Side-chain substitutions in a minibinder against a Cyanophyceae nucleotidyltransferase

The target is a nucleotidyltransferase from Cyanophyceae: MLSKDLTGKPWAVTPEKIAEAVRRLVAAAAPTRLIAFGSAAAGDLSVANVLDLLVVEAQVADRYQEMLRLRRVLRGLLMPIDLIVTSQALYDSRAQVPGTVEFAARTQGRVLYAGD

The starting minibinder is: PLSYLERLEQFYGLTPEERDRWLEENVDVAIAAYKAAKAHPEKASDDQIQFAHFVLFDAPDEALERR

Here is the predicted structure of the unmutated complex.
């Protein structure tokens, strides 16, 4: 019974899929940070219902278009993802403001990658 | 009506060609599931959350833009 939960449903968030997501995002965006947030950050990421990711990039011309681009990069992993893109400048300012995703990521998130 | 789990199981039974159409057909249900989970987090099931985020992340860009 326990091993069935770990081998899970085809759409499960798993360490293998998370590692691949990080690899693809680093290659595609060269982010300054990748941060897992939400319930997954507080516990074992491999049992999260959704992988909540904040992608911090040095510069972002259009946050929506960049999010769409990175969604396409992550297609085929087949797991529930919530992807938010922010710039370093917005991260630095919003991470000080309670109630923002950036604040949650700074205070409760798990850093998956730090570029510099 | 199909449960969220039954819908996800349908997806994995489809050919790759059929999957984009399935995603487009399930976007409205996923939006409704997402909004319900946000409005009443205490009542949201794991299947509901997984279904909503799975569909909305993989859906074609134009289906999302119609929201």
């Amino acid at each position: 019974m326990l091993s069935k939960d770990l081998t899970g449903k085809p759409w499960a968030v798993t360490p293998e899929k998370i590692a691949e997501a990080v690899r693809r995002l680093v290659a595609a965006a060269a982010p300054t940070r990748l941060i897992a947030f939400g319930s997954a950050a507080a516990g074992d990421l491999s049992v999260a219902n959704v992988l909540d990711l904040l992608v911090v990039e040095a510069q972002v011309a259009d946050r929506y278009q960049e999010m769409l681009r990175l969604r396409r990069v992550l297609r085929g992993l087949l797991m529930p993802i919530d992807l938010i893109v922010t710039s370093q400048a917005l991260y630095d300012s919003r991470a000080q403001v309670p109630g923002t995703v950036e604040f949650a990521a700074r205070t409760q998130g798990r850093v998956l990658y730090a570029g510099d | 009506p199909l449960s969220y789990l039954e819908r996800l199981e349908q997806f994995y039974g489809l050919t790759p060609e059929e999957r984009d159409r399935w995603l487009e057909e399930n976007v409205d249900v996923a939006i409704a599931a997402y909004k319900a989970a946000k409005a009443h987090p205490e009542k949201a099931s794991d299947d509901q959350i997984q279904f909503a985020h799975f569909v909305l992340f993989d859906a074609p860009d134009e289906a999302l833009e119609r929201r």

All structures and binding effects here are model predictions, and experiments might show something different.

The first step makes L8P, D61L and L64Y in the binder, and computed binding goes down sharply. In the starting design, L8 in helix 1 rests against target W11, while in helix 4 D61 forms salt bridges with target R71 and R72 and L64 grazes R71. The variant cannot be placed reliably on the target. Proline may disrupt helix 1, and leucine cannot replace the charge of D61, but these effects are not separated.

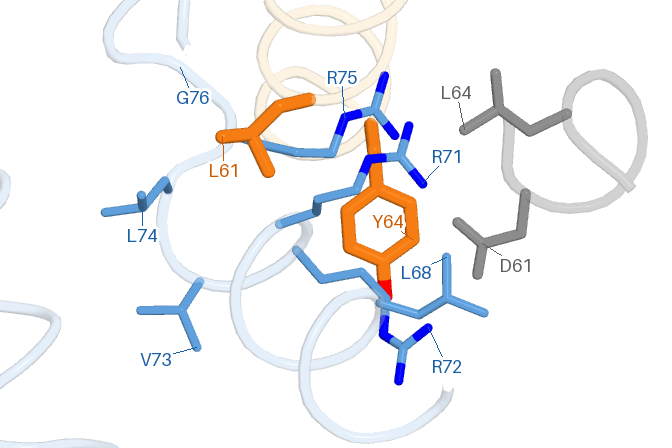
D61L and L64Y, overlaid on the starting pose near target R71 and R72, with old side chains gray, new ones orange and target residues blue. These views use one predicted model apiece and draw its polar contacts as dashes; a bond that most other predictions lack is treated as absent in the text.

F57N, A59L and E65W together score far below the starting design, which remains the running best. F57 in binder helix 3 lies against target R71, L74, I81 and L83, the A59 backbone hydrogen-bonds to R71, and E65 is peripheral. The new contacts are uncertain, though a small polar asparagine seems a poor substitute for a ring on this largely nonpolar patch.

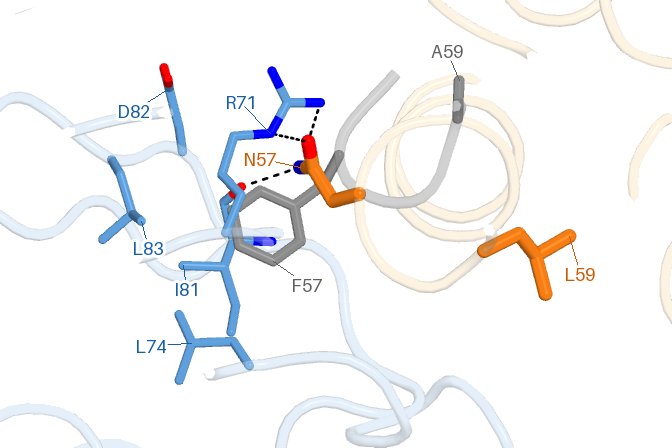
F57N and A59L beside target R71, L74, I81 and L83.

With E9A and L64Q, predicted affinity is much lower. Binder E9 leans on target W11, whereas L64 hardly reaches the target. Alanine might leave the tryptophan less covered, but without a dependable model of the complex, the contacts do not explain so large a loss.

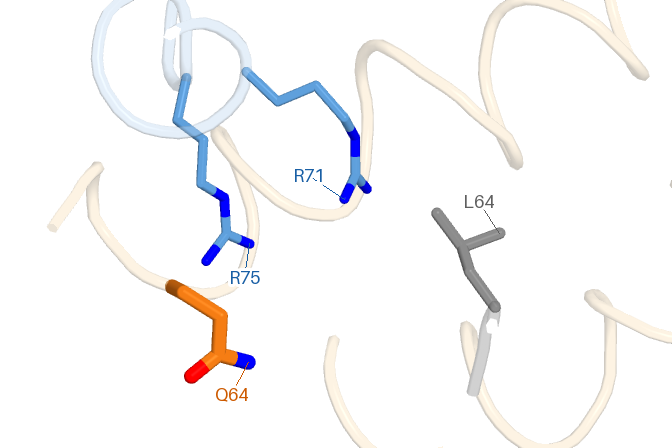
L64Q, overlaid on the starting pose near target R71 and R75.

Y12K alone brings a large predicted loss. From the loop after binder helix 1, Y12 touches target P10, W11 and L78 and hydrogen-bonds to the L78 backbone. The lysine variant has no clear binding geometry; a flexible, charged chain presumably replaces the ring poorly in this design.

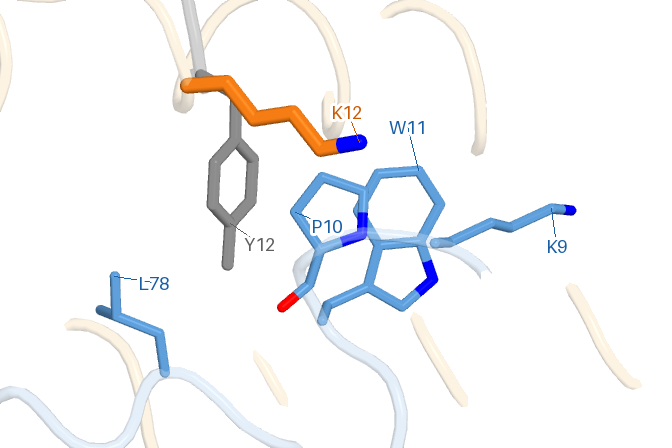
Y12K, overlaid on the starting pose near target K9, P10, W11 and L78.

The next step pairs A59W with L64Y, and predicted affinity falls steeply. Binder loop residue A59 bonds to target R71 through its backbone, with L64 at the fringe of the same arginine. Bulky rings could crowd this spot, although their positions cannot be established.

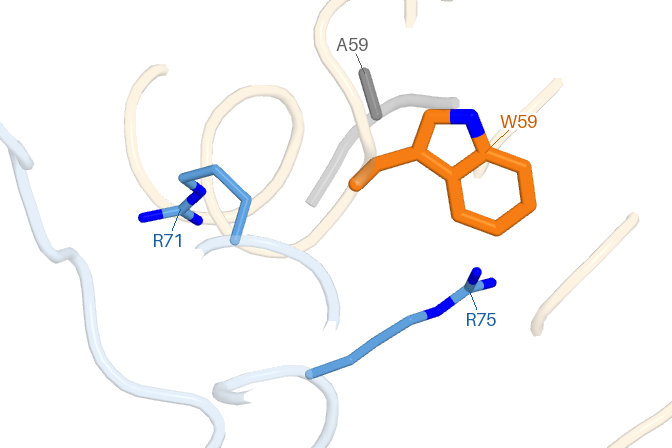
A59W beside target R71 and R75.

Y12L scores far below the running best. Leucine is hydrophobic, but lacks the flat ring and hydroxyl that tyrosine offers target P10, W11 and L78. No trustworthy complex emerges, suggesting that nonpolar character alone is insufficient here.

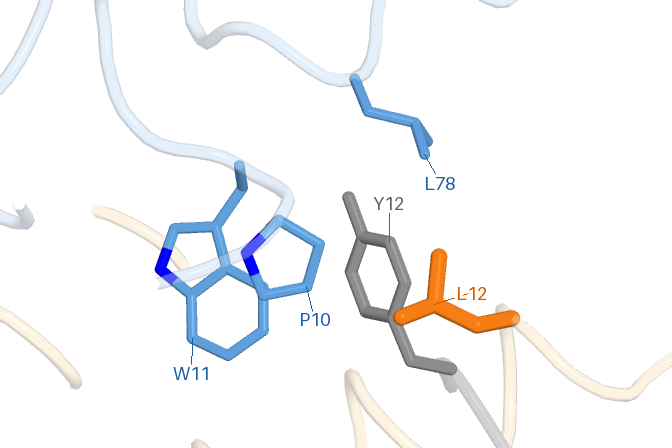
Y12L beside target P10, W11 and L78.

L8F leaves computed binding about the same and is not carried forward. Phenylalanine meets target W11 as leucine does, while binder Y12 loses its packing and hydrogen bond with target L78. Position 8 appears to accept a larger hydrophobic residue without net benefit.

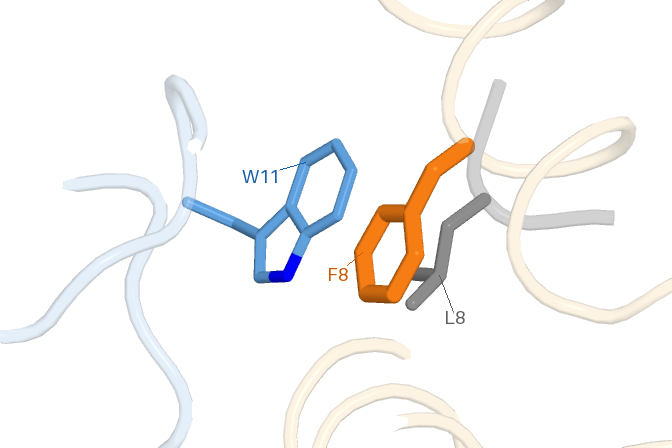
L8F beside target W11.

When Y12Q is combined with H53V, computed binding goes down. The pair removes both the tyrosine ring and H53 of binder helix 3, which lies across target V50, P80 and D82. Neither replacement can be located with confidence, and either could contribute to the loss.

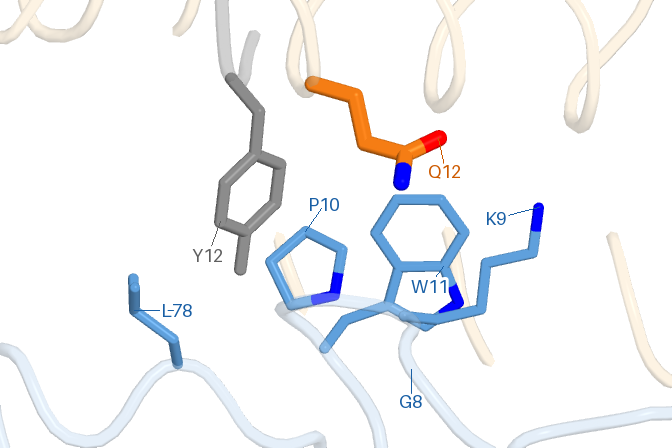
Y12Q beside target P10, W11 and L78.

H53V by itself gives a large predicted loss against the running best, with no reliable bound arrangement. Valine is shorter than histidine and may fail to span target V50, P80 and D82. The contacts do not explain why the loss is milder alongside Y12Q.

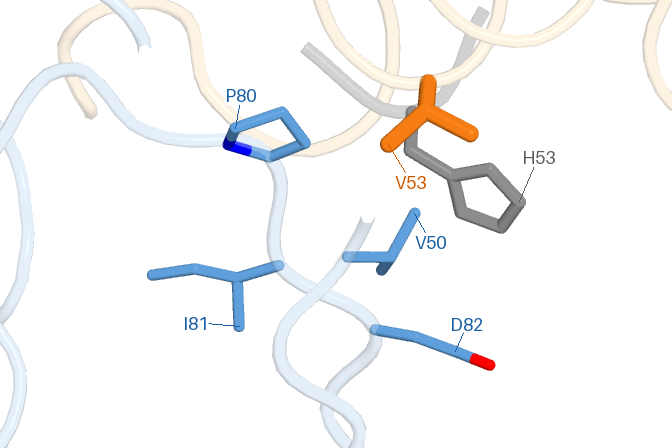
H53V, overlaid on the starting pose near target V50, P80 and D82.

With H53I, predicted affinity is far lower, and the binder's placement is again uncertain. An extra carbon relative to valine does not help. Both residues are nonpolar and branch close to the backbone, so histidine's flat, polar ring may better suit a surface containing target P80 and the acidic D82.

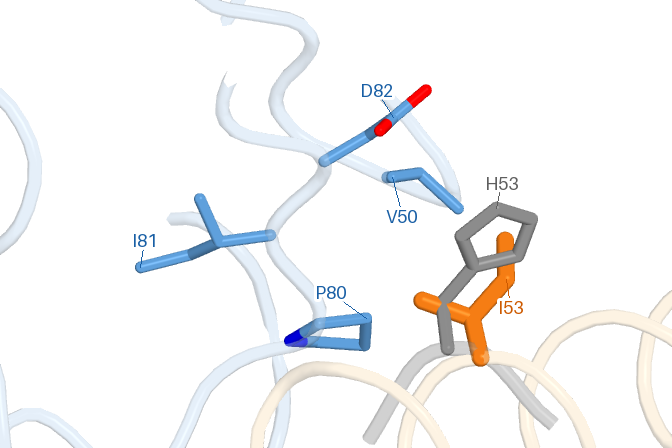
H53I, overlaid on the starting pose near target V50, P80 and D82.

Y12Q with Q50A sends computed binding down sharply. Q50 in binder helix 3 hydrogen-bonds to target W11 and N49 and nestles against both and P80. An alanine side chain cannot make those bonds, a plausible cost, but the tyrosine is also gone and the new interface is unresolved.

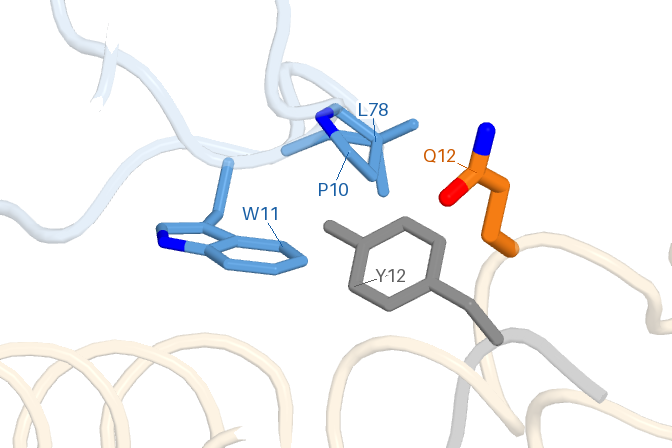
Y12Q near target P10, W11 and L78.

F57Y and E65K score far below the running best, still the starting design. Tyrosine adds a hydroxyl where binder F57 meets target L74, I81 and L83, and burying it could be costly. E65K, however, reverses a charge in helix 4 near target L68, and no dependable structure distinguishes the two effects.

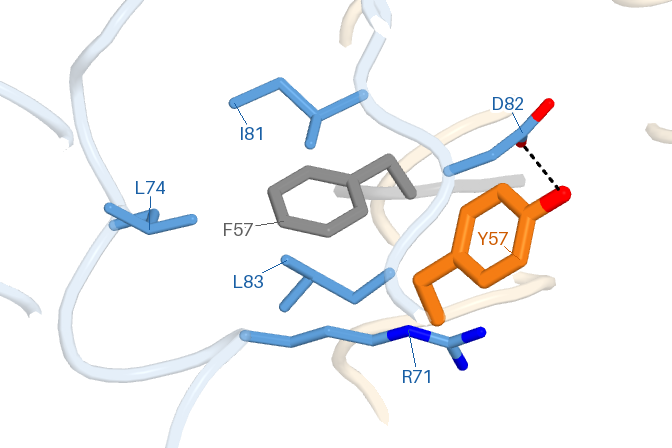
F57Y beside target R71, L74, I81 and L83.

F11L with D46A gives a predicted gain and becomes the running best. In binder helix 1, F11 contacts target L78, whereas L11 lies against P10 and W11. In helix 3, A46 gives up the aspartate's hydrogen bond to target N49 and only brushes it. Elsewhere, binder Y12 leaves target L78 and meets K9, binder R19 picks up L78, and binder D47 loses its salt bridge to K9. The rearranged packing may outweigh the lost polar contacts, though neither substitution can be credited alone.

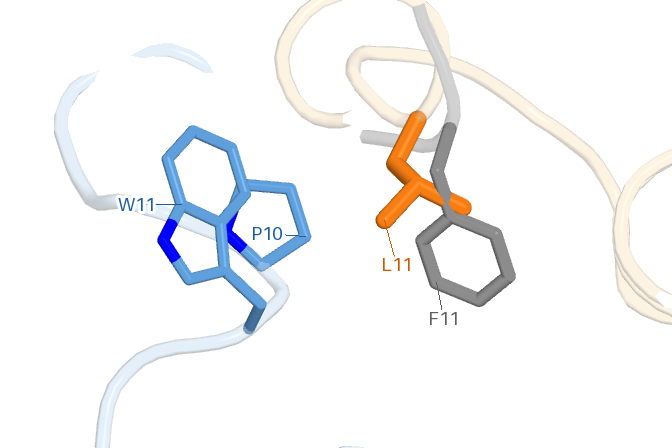
F11L beside target P10 and W11, with the old binder overlaid on the new pose.

On this new background, L11V and D61I make predicted affinity fall steeply. Valine has less reach than leucine toward target P10 and W11, and isoleucine cannot form the salt bridges to target R71 and R72. The variant's contacts are uncertain, so either change could be responsible.

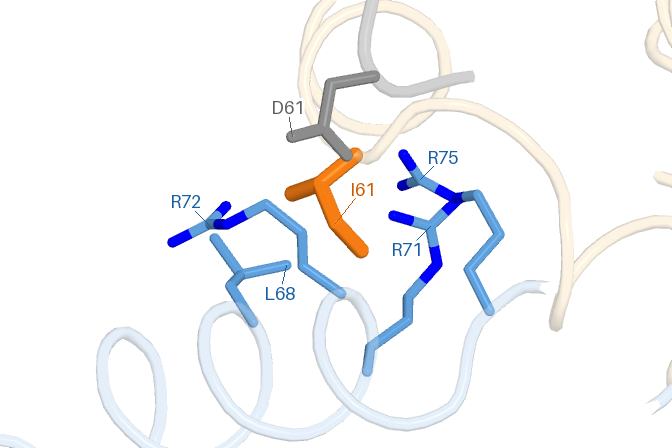
D61I, overlaid on the earlier pose near target R71, R72 and R75.

Y12R, I49W and D58S together score above the running best, and all three are kept. Binder Y12 lies along target G8 through W11; R12 retains the P10 contact and hydrogen-bonds to the G8 backbone. In helix 3, positions 49 and 58 only skim the target before and after, while binder E9 regains contact with target W11. Arginine's hydrogen-bonding tip may suit this target loop, but the different background and accompanying substitutions prevent a clean comparison with Y12K.

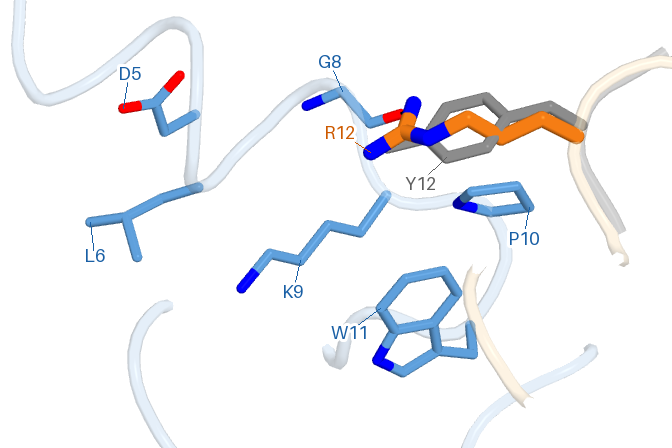
Y12R beside target L6, G8, K9, P10 and W11.

With S58N, predicted affinity rises, and the substitution is carried forward. Binder S58 makes only glancing contact with target R71 and M79. Asparagine settles against target L78 and hydrogen-bonds to the M79 backbone. This gain belongs to a single substitution, probably because the longer amide reaches a partner that serine cannot.

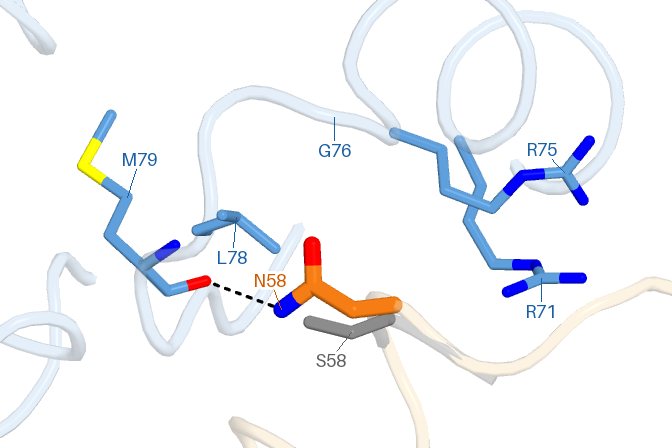
S58N beside target R71, L78 and M79.

Q50F produces a large predicted loss. Phenylalanine still contacts target W11, N49 and P80 and adds A48, but forfeits glutamine's hydrogen bonds to W11 and the N49 backbone. Binder L5 also loses target W11, and binder R12 shifts its packing from target P10 to W11. Added nonpolar surface apparently cannot compensate for well-placed hydrogen bonds here.

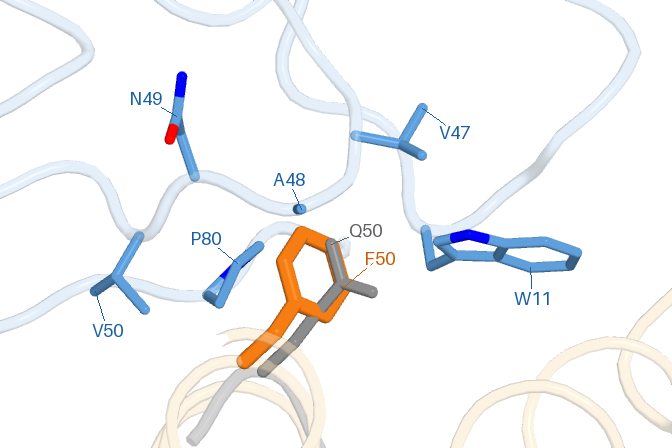
Q50F beside target W11, A48, N49 and P80.

The best design overall carries F11L, Y12R, D46A, I49W and D58N. It scores far above the starting design, and its interface is predicted with confidence.

Its sequence is: PLSYLERLEQLRGLTPEERDRWLEENVDVAIAAYKAAKAHPEKASADQWQFAHFVLFNAPDEALERR

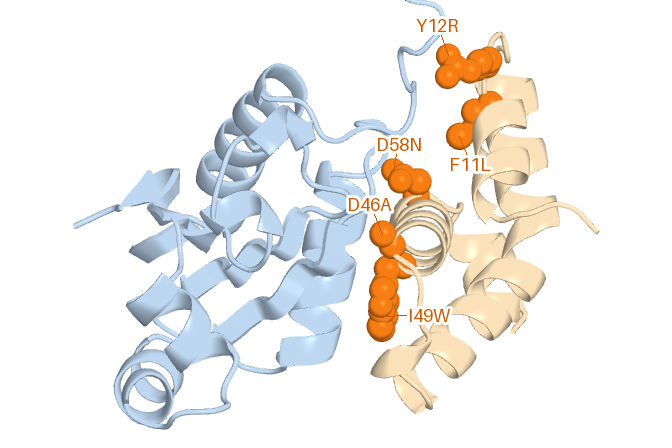
The whole final complex, with the target pale blue, the binder pale orange and side chains that differ from the start as orange spheres.

The predictions favor a binder that surrounds target W11 and covers the neighboring stretch from L78 to L83. Binder L5, L8, E9 and L11 gather around the tryptophan, with phenylalanine tolerated at position 8. Helix 3 supplies a hydrogen-bonding amide at Q50, a polar ring at H53, and hydrophobic rings at F54 and F57. F54, never varied here, bridges target W11, L78, M79 and P80.

Around this core, the predictions favor polar side chains that reach the target's loop backbone: binder N58 to target M79 and, on less direct evidence, binder R12 to target L6 and G8. They also favor keeping an acid at binder position 61, facing target R71, R72 and R75, while the binder backbone at 56, 57 and 59 bonds to R71.

The clearest things to avoid are valine or isoleucine at binder position 53, phenylalanine at 50, and, at least in the starting background, lysine or leucine at 12. Replacing F57 or D61, enlarging A59 and putting proline in helix 1 also accompany large predicted losses, although each is tested only alongside other substitutions.